# A helical minibinder against a putative pterin-4-alpha-carbinolamine dehydratase

This site poses a problem of mixed chemistry. Exposed aromatic and other nonpolar side chains, mostly on a helix and neighbouring strands, lie among charged and polar ones. A binder has to cover the greasy surface without stranding those polar groups away from water. The target was a putative pterin-4-alpha-carbinolamine dehydratase from Flavobacteriaceae, possibly a single domain of it, and the binder was an 82-residue miniprotein.

Target sequence: MTKLDHAQIENLLQELDGWTYANGSIQKSFIFKDFKEAFSIMTRIAFEAEQQNHHPNWENVYNQLTIKLNTHDVGGITQNDFDLATAIEDITSKG

Starting binder: GSDELSAENFETIKDALEAFVETYAEFFPDDDEFVERLEDLLDRMDNNESVSWSDLEEFFSEAGGSDMFRFLFRAFYRAFNS

Co-folded model of the target and the binder:
Amino acid sequence: MTKLDHAQIENLLQELDGWTYANGSIQKSFIFKDFKEAFSIMTRIAFEAEQQNHHPNWENVYNQLTIKLNTHDVGGITQNDFDLATAIEDITSKG
Amino acid sequence: GSDELSAENFETIKDALEAFVETYAEFFPDDDEFVERLEDLLDRMDNNESVSWSDLEEFFSEAGGSDMFRFLFRAFYRAFNS
């Protein structure tokens, strides 16, 4: 598993809408209609994370969800972070 | 307070659990035992039997065995007890 350099991160971020790189993580905040929608989306993200064996750092307050991704074992960002971010975008765009 | 699910929220909680089990079965098709236990819980709710937040916490903590499912339970609990 290879730590990505800054240029690689910036290139991959161009393929994602609303994700930013800061403080060693890529992150995005989501606002949903209500808690029911947020919980449904979080449930699908949780199962996807278990399937990929890669887990987000996240916070939820009612209809708001903030997701931060990094690869702790390498102290940076890897393709695994972008793979999960892509899956999250697929989940949230269909919801 | 109470550890029992409120009658007011009972149907909403049941609907959310039905959606959860459908999603769980999609991602973990080989875990028939967990799905069967959750379906048994849903049957209890359909028969207006007492179901507790402790019962629900157990099912979420058994799902995959990770902190992520415990986080989901806390979000779920807060939605109905805040």

All structures and changes in binding described here were computed, and none was measured.

In the starting model, binder helix 1 lay across target Thr43, Arg44 and Phe47, while helix 4 stretched from target Phe35 to Glu50 and over Trp58. Each candidate was made from the running best and compared with it. Edits always refer to the binder.

## Helix 1 and the surrounding aromatics

Lys14Ala, in helix 1, was predicted to be strongly deleterious. Lys14 had no steady contact with the target, yet the candidate could not be placed confidently on it. The contacts do not explain this result.

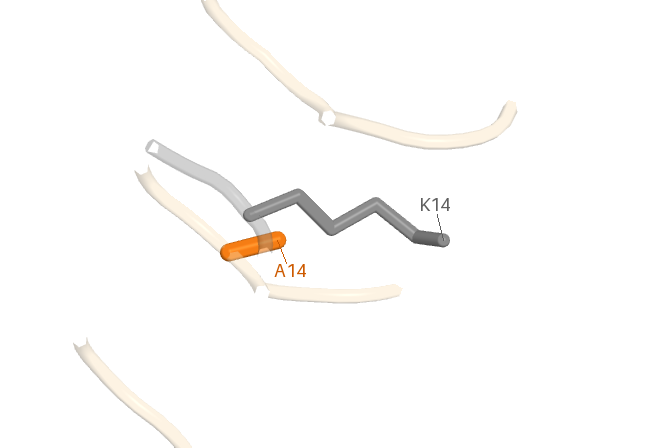
Lys14Ala overlaid on the earlier pose, with the old side chain gray and the new one orange; target residues, blue in the close-ups, are too distant to appear here. Each close-up shows one of several predicted models, with close polar atoms joined by dashes; the discussion ignores those that don't recur across predictions.

Phe27Asn with Phe71Leu was expected to give a weaker binder. Phe27 in helix 1 had rested against target Arg44, Phe47 and Glu48, and Phe71 in helix 4 against target Met42, Trp58 and Asn60. No reliable pose remained. Both edits removed a broad ring, so either could have cost packing.

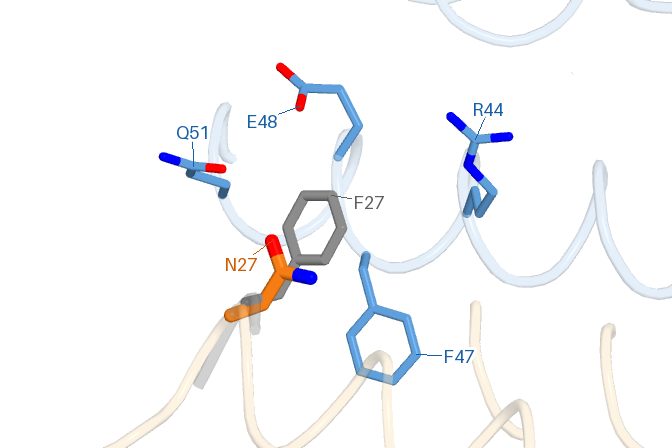
Phe27Asn with target Arg44, Phe47, Glu48 and Gln51.

Phe28Val and Phe76Trp together were predicted to destabilize the complex. Phe28, in the loop after helix 1, had touched target Phe47 and Glu50, while Phe76 in helix 4 met target Phe39. The new binding mode was uncertain. Valine may have fallen short, or tryptophan may have been too bulky.

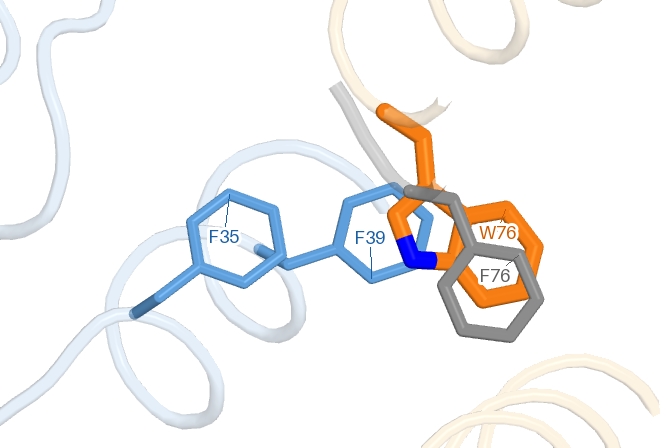
Phe76Trp with target Phe35 and Phe39.

The candidate carrying Phe27Trp and Arg78His was expected to be a much weaker binder, and it had no dependable pose. Arg78 in helix 4 had only grazed target Asn60, whereas Phe27 was well engaged. That made the larger ring a plausible cause, though this pair could not establish it.

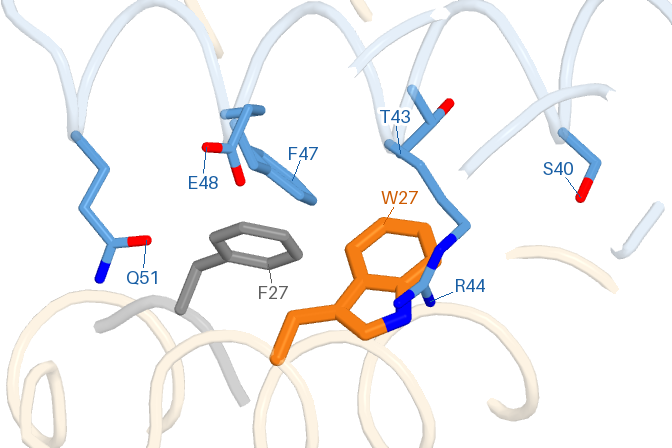
Phe27Trp overlaid on the earlier pose, with target Ser40, Thr43, Arg44, Phe47, Glu48 and Gln51.

Phe27Ser alone was predicted to be deleterious, leaving the binder's placement unresolved. Serine is small and polar, and probably could not replace a ring lying against target Phe47 and the aliphatic stems of Arg44 and Glu48.

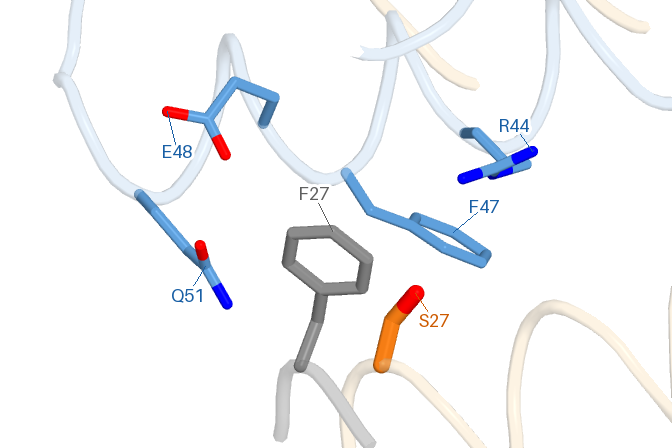
Phe27Ser with target Arg44, Phe47, Glu48 and Gln51.

For Glu26Lys, the prediction was a severely destabilized complex. Glu26 in helix 1 had formed a salt bridge with target Arg44, and no convincing pose survived the edit. Reversing the charge presumably turned that attraction into repulsion.

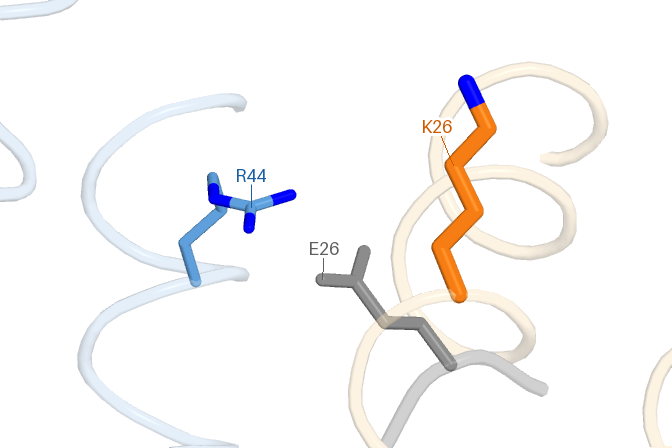
Glu26Lys overlaid on the earlier pose, with target Arg44.

## The surface from target Phe47 to Trp58

Combining Phe28Leu, Ser66Ala and Phe71His gave a candidate expected to bind far more weakly, with no trustworthy pose. Alanine could not keep the hydrogen bond from Ser66, in helix 4, to target Glu50. Leucine removed a ring beside target Phe47, and histidine put a smaller, more polar one where Phe71 had met target Met42 and Trp58. Their separate effects were unknown.

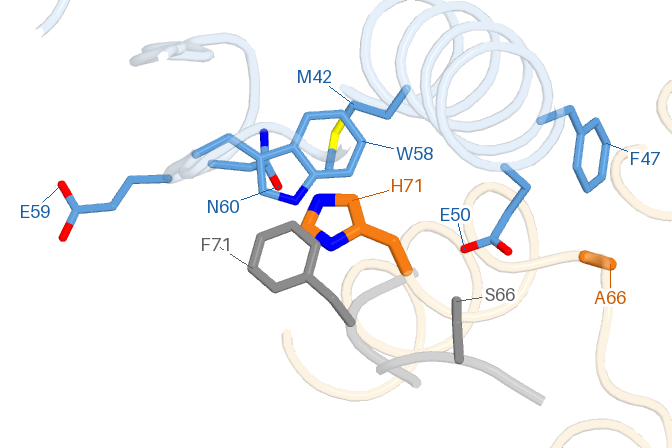
Phe71His and Ser66Ala overlaid on the earlier pose, with target Met42, Phe47, Glu50, Trp58, Glu59 and Asn60.

Phe20Tyr, Met68Glu and Phe76His were jointly predicted to be highly deleterious. Phe20 in helix 1 had covered target Thr43 and Phe47, Met68 in helix 4 had nestled among target Ala46, His55, Pro56 and Trp58, and Phe76 had met target Phe39. The model could not settle on a complex. Every edit added polarity to a largely nonpolar contact, and burying the glutamate's charge would be particularly costly.

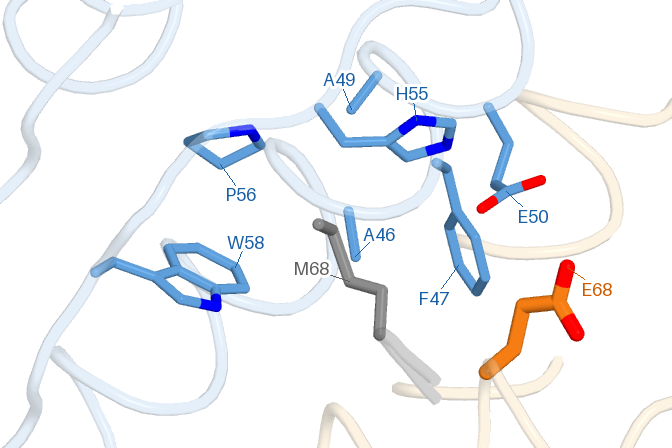
Met68Glu overlaid on the earlier pose, with target Ala46, Phe47, Ala49, Glu50, His55, Pro56 and Trp58.

Phe27Tyr with Phe69Met was predicted to stabilize the complex greatly, and this candidate became the running best. Tyr27 kept the contacts with target Arg44, Phe47 and Glu48 and also reached Gln51. In helix 4, Met69 stayed on target Phe47 but gave up the old ring's contact with Glu50. A hydroxyl may suit the polar rim, and a flexible methionine may fit more easily beside Phe47, but neither edit was tried alone.

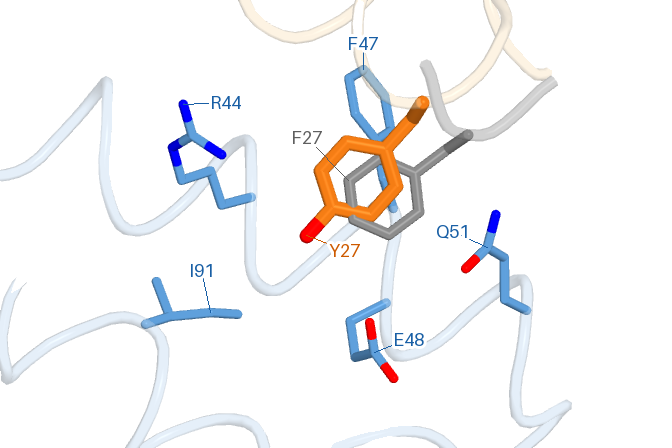
Phe27Tyr with target Arg44, Phe47, Glu48, Gln51 and Ile91.

Adding Ala16Phe and Leu72Met was expected to make a much weaker binder. Ala16 in helix 1 had just brushed target Phe39, while Leu72 in helix 4 sat centrally, against target Phe39, Met42, Thr43 and Ala46. The candidate lacked a credible pose. The large ring or the longer methionine might have crowded the space around Phe39.

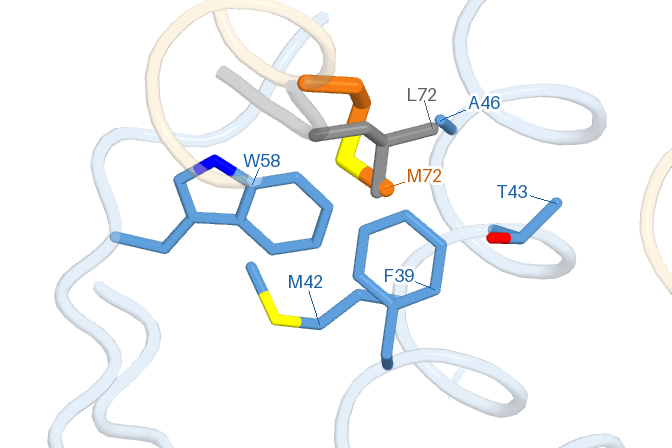
Leu72Met with target Phe39, Met42, Thr43, Ala46 and Trp58.

Tyr27Trp was predicted to destabilize the complex sharply. The packing of Tyr27 against target Arg44, Phe47, Glu48 and Gln51 gave way to an uncertain arrangement. Together with the serine result, this suggested that the position suits a six-membered ring, with the fused indole too wide.

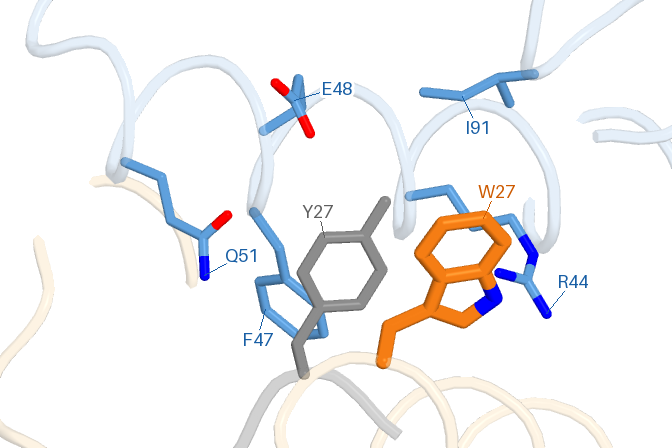
Tyr27Trp overlaid on the earlier pose, with target Arg44, Phe47, Glu48, Gln51 and Ile91.

## The patch at target Phe35 and Phe39

The set Asp15Gln, Leu72Glu and Ala79Leu was predicted to be very deleterious and yielded no firm pose. Asp15 in helix 1 had made only glancing contact with target Lys36, and Ala79 in helix 4 had sat against target Phe35. A carboxylate in the nonpolar seat of Leu72 was the likeliest problem, although lost charge attraction at 15 or crowding at 79 could have contributed.

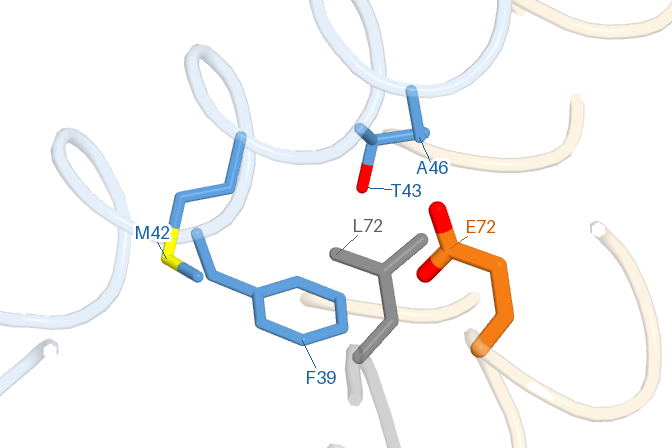
Leu72Glu with target Phe39, Met42, Thr43 and Ala46.

With Ala16Leu, the candidate was expected to be a stronger binder, and it took over as the running best, retaining Tyr27 and Met69. Alanine had hardly reached target Phe39, but leucine packed against target Phe35 and Lys36. It appeared to fill spare room with a shape more adaptable than the phenylalanine tried earlier.

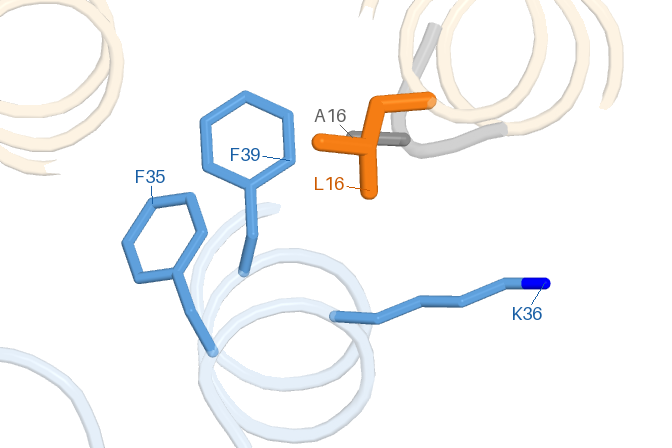
Ala16Leu with target Phe35, Lys36 and Phe39.

Ala75Leu, in helix 4, was predicted to be markedly deleterious. Leucine did turn light contacts with target Met42 and Asn60 into closer packing. However, binder Phe20 lost target Phe39, and binder Phe71 lost target Glu59 and Asn60. The added bulk seemed to wedge neighbouring parts of the interface apart.

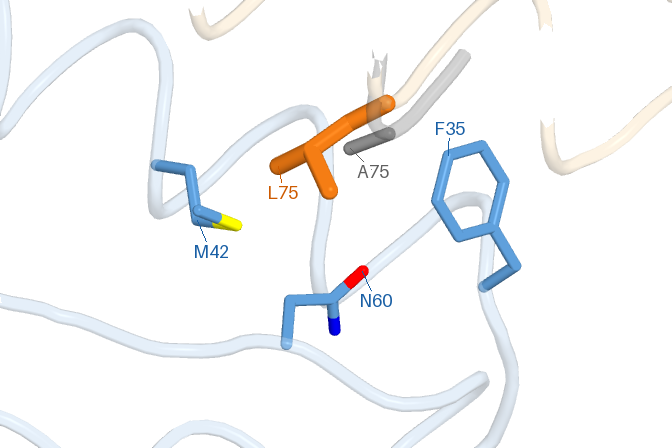
Ala75Leu with target Phe35, Met42 and Asn60.

## Around target Thr43

Thr23Ile, in helix 1, was predicted to be neutral and was not adopted. Isoleucine kept the threonine's contacts with target Thr43, Arg44 and Phe47 and added Ser40, but the backbone of binder Tyr27 lost a hydrogen bond to target Gln51. The gain and loss may have cancelled.

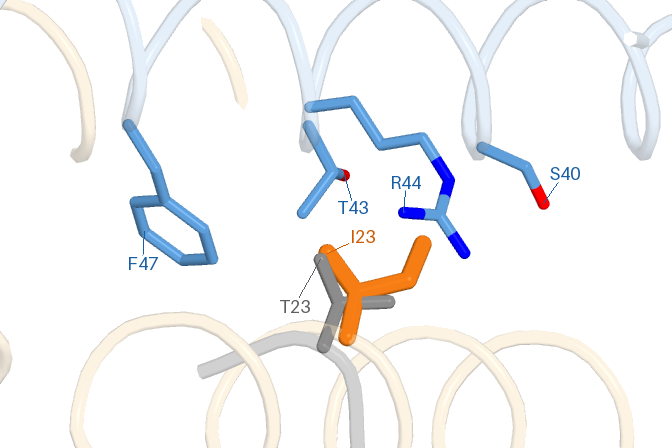
Thr23Ile with target Ser40, Thr43, Arg44 and Phe47.

Thr23Ile combined with Gly64Pro and Leu72Val was predicted to be beneficial, making this the running best. Ile23 again reached target Ser40. Pro64, in the loop before helix 4, lightly touched target Phe47 and Glu50, where glycine had made no steady contact. Val72 kept target Phe39 and Met42 and exchanged Thr43 and Ala46 for Trp58. Elsewhere, binder Ala75 settled onto target Met42, while binder Tyr27 stopped packing against target Gln51 but retained its backbone hydrogen bond.

Since Thr23Ile alone had been neutral, the gain probably needed at least one of the other edits. Proline may have stiffened the loop, or the shorter valine may have let helix 4 sit closer.

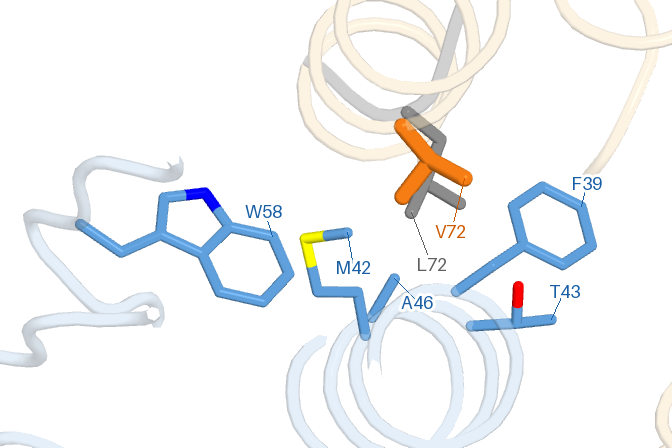
Leu72Val with target Phe39, Met42, Thr43, Ala46 and Trp58.

## The whole interface

The best design overall carried Ala16Leu, Thr23Ile, Phe27Tyr, Gly64Pro, Phe69Met and Leu72Val. It had a confidently modelled interface and was expected to be a much stronger binder than the starting design.

Final binder: GSDELSAENFETIKDLLEAFVEIYAEYFPDDDEFVERLEDLLDRMDNNESVSWSDLEEFFSEAPGSDMMRFVFRAFYRAFNS

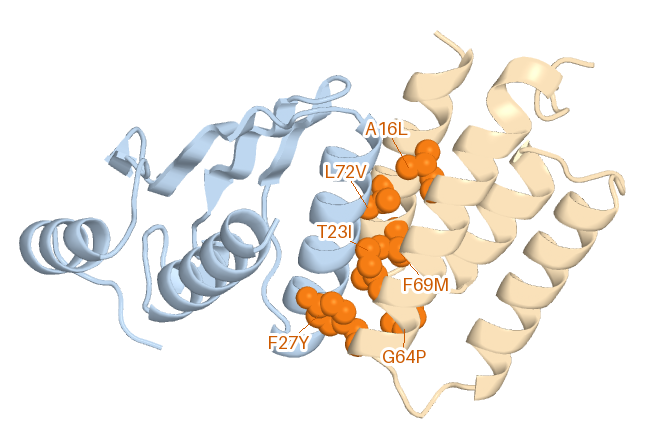
The final complex, with the target pale blue, the binder pale orange and side chains that differ from the start shown as orange spheres.

The predictions favored closely fitted nonpolar coverage. Target Phe47 was surrounded by binder Phe20, Ile23, Tyr24, Tyr27, Phe28 and Met69. Target Phe35 and Phe39 were covered by binder Leu16, Phe20, Phe60, Val72, Ala75, Phe76 and Ala79, and target Trp58 by binder Met68, Phe71 and Val72. At the polar rim, binder Glu26 paired with target Arg44, and binder Arg78 hydrogen-bonded to the backbone of target Asn60.

Single edits gave the clearest support for leucine at binder position 16, an acidic residue at 26, a phenylalanine- or tyrosine-sized ring at 27, a small side chain at 75 and keeping Lys14. Combined edits more tentatively favored proline at 64, methionine at 69, a compact branched residue at 72 and the original nonpolar residues at 20, 28, 68, 71 and 76. The predictions disfavored a positive charge facing target Arg44, tryptophan or a small polar residue at 27, extra bulk at 75 and, less certainly, charged or polar groups within the nonpolar centre.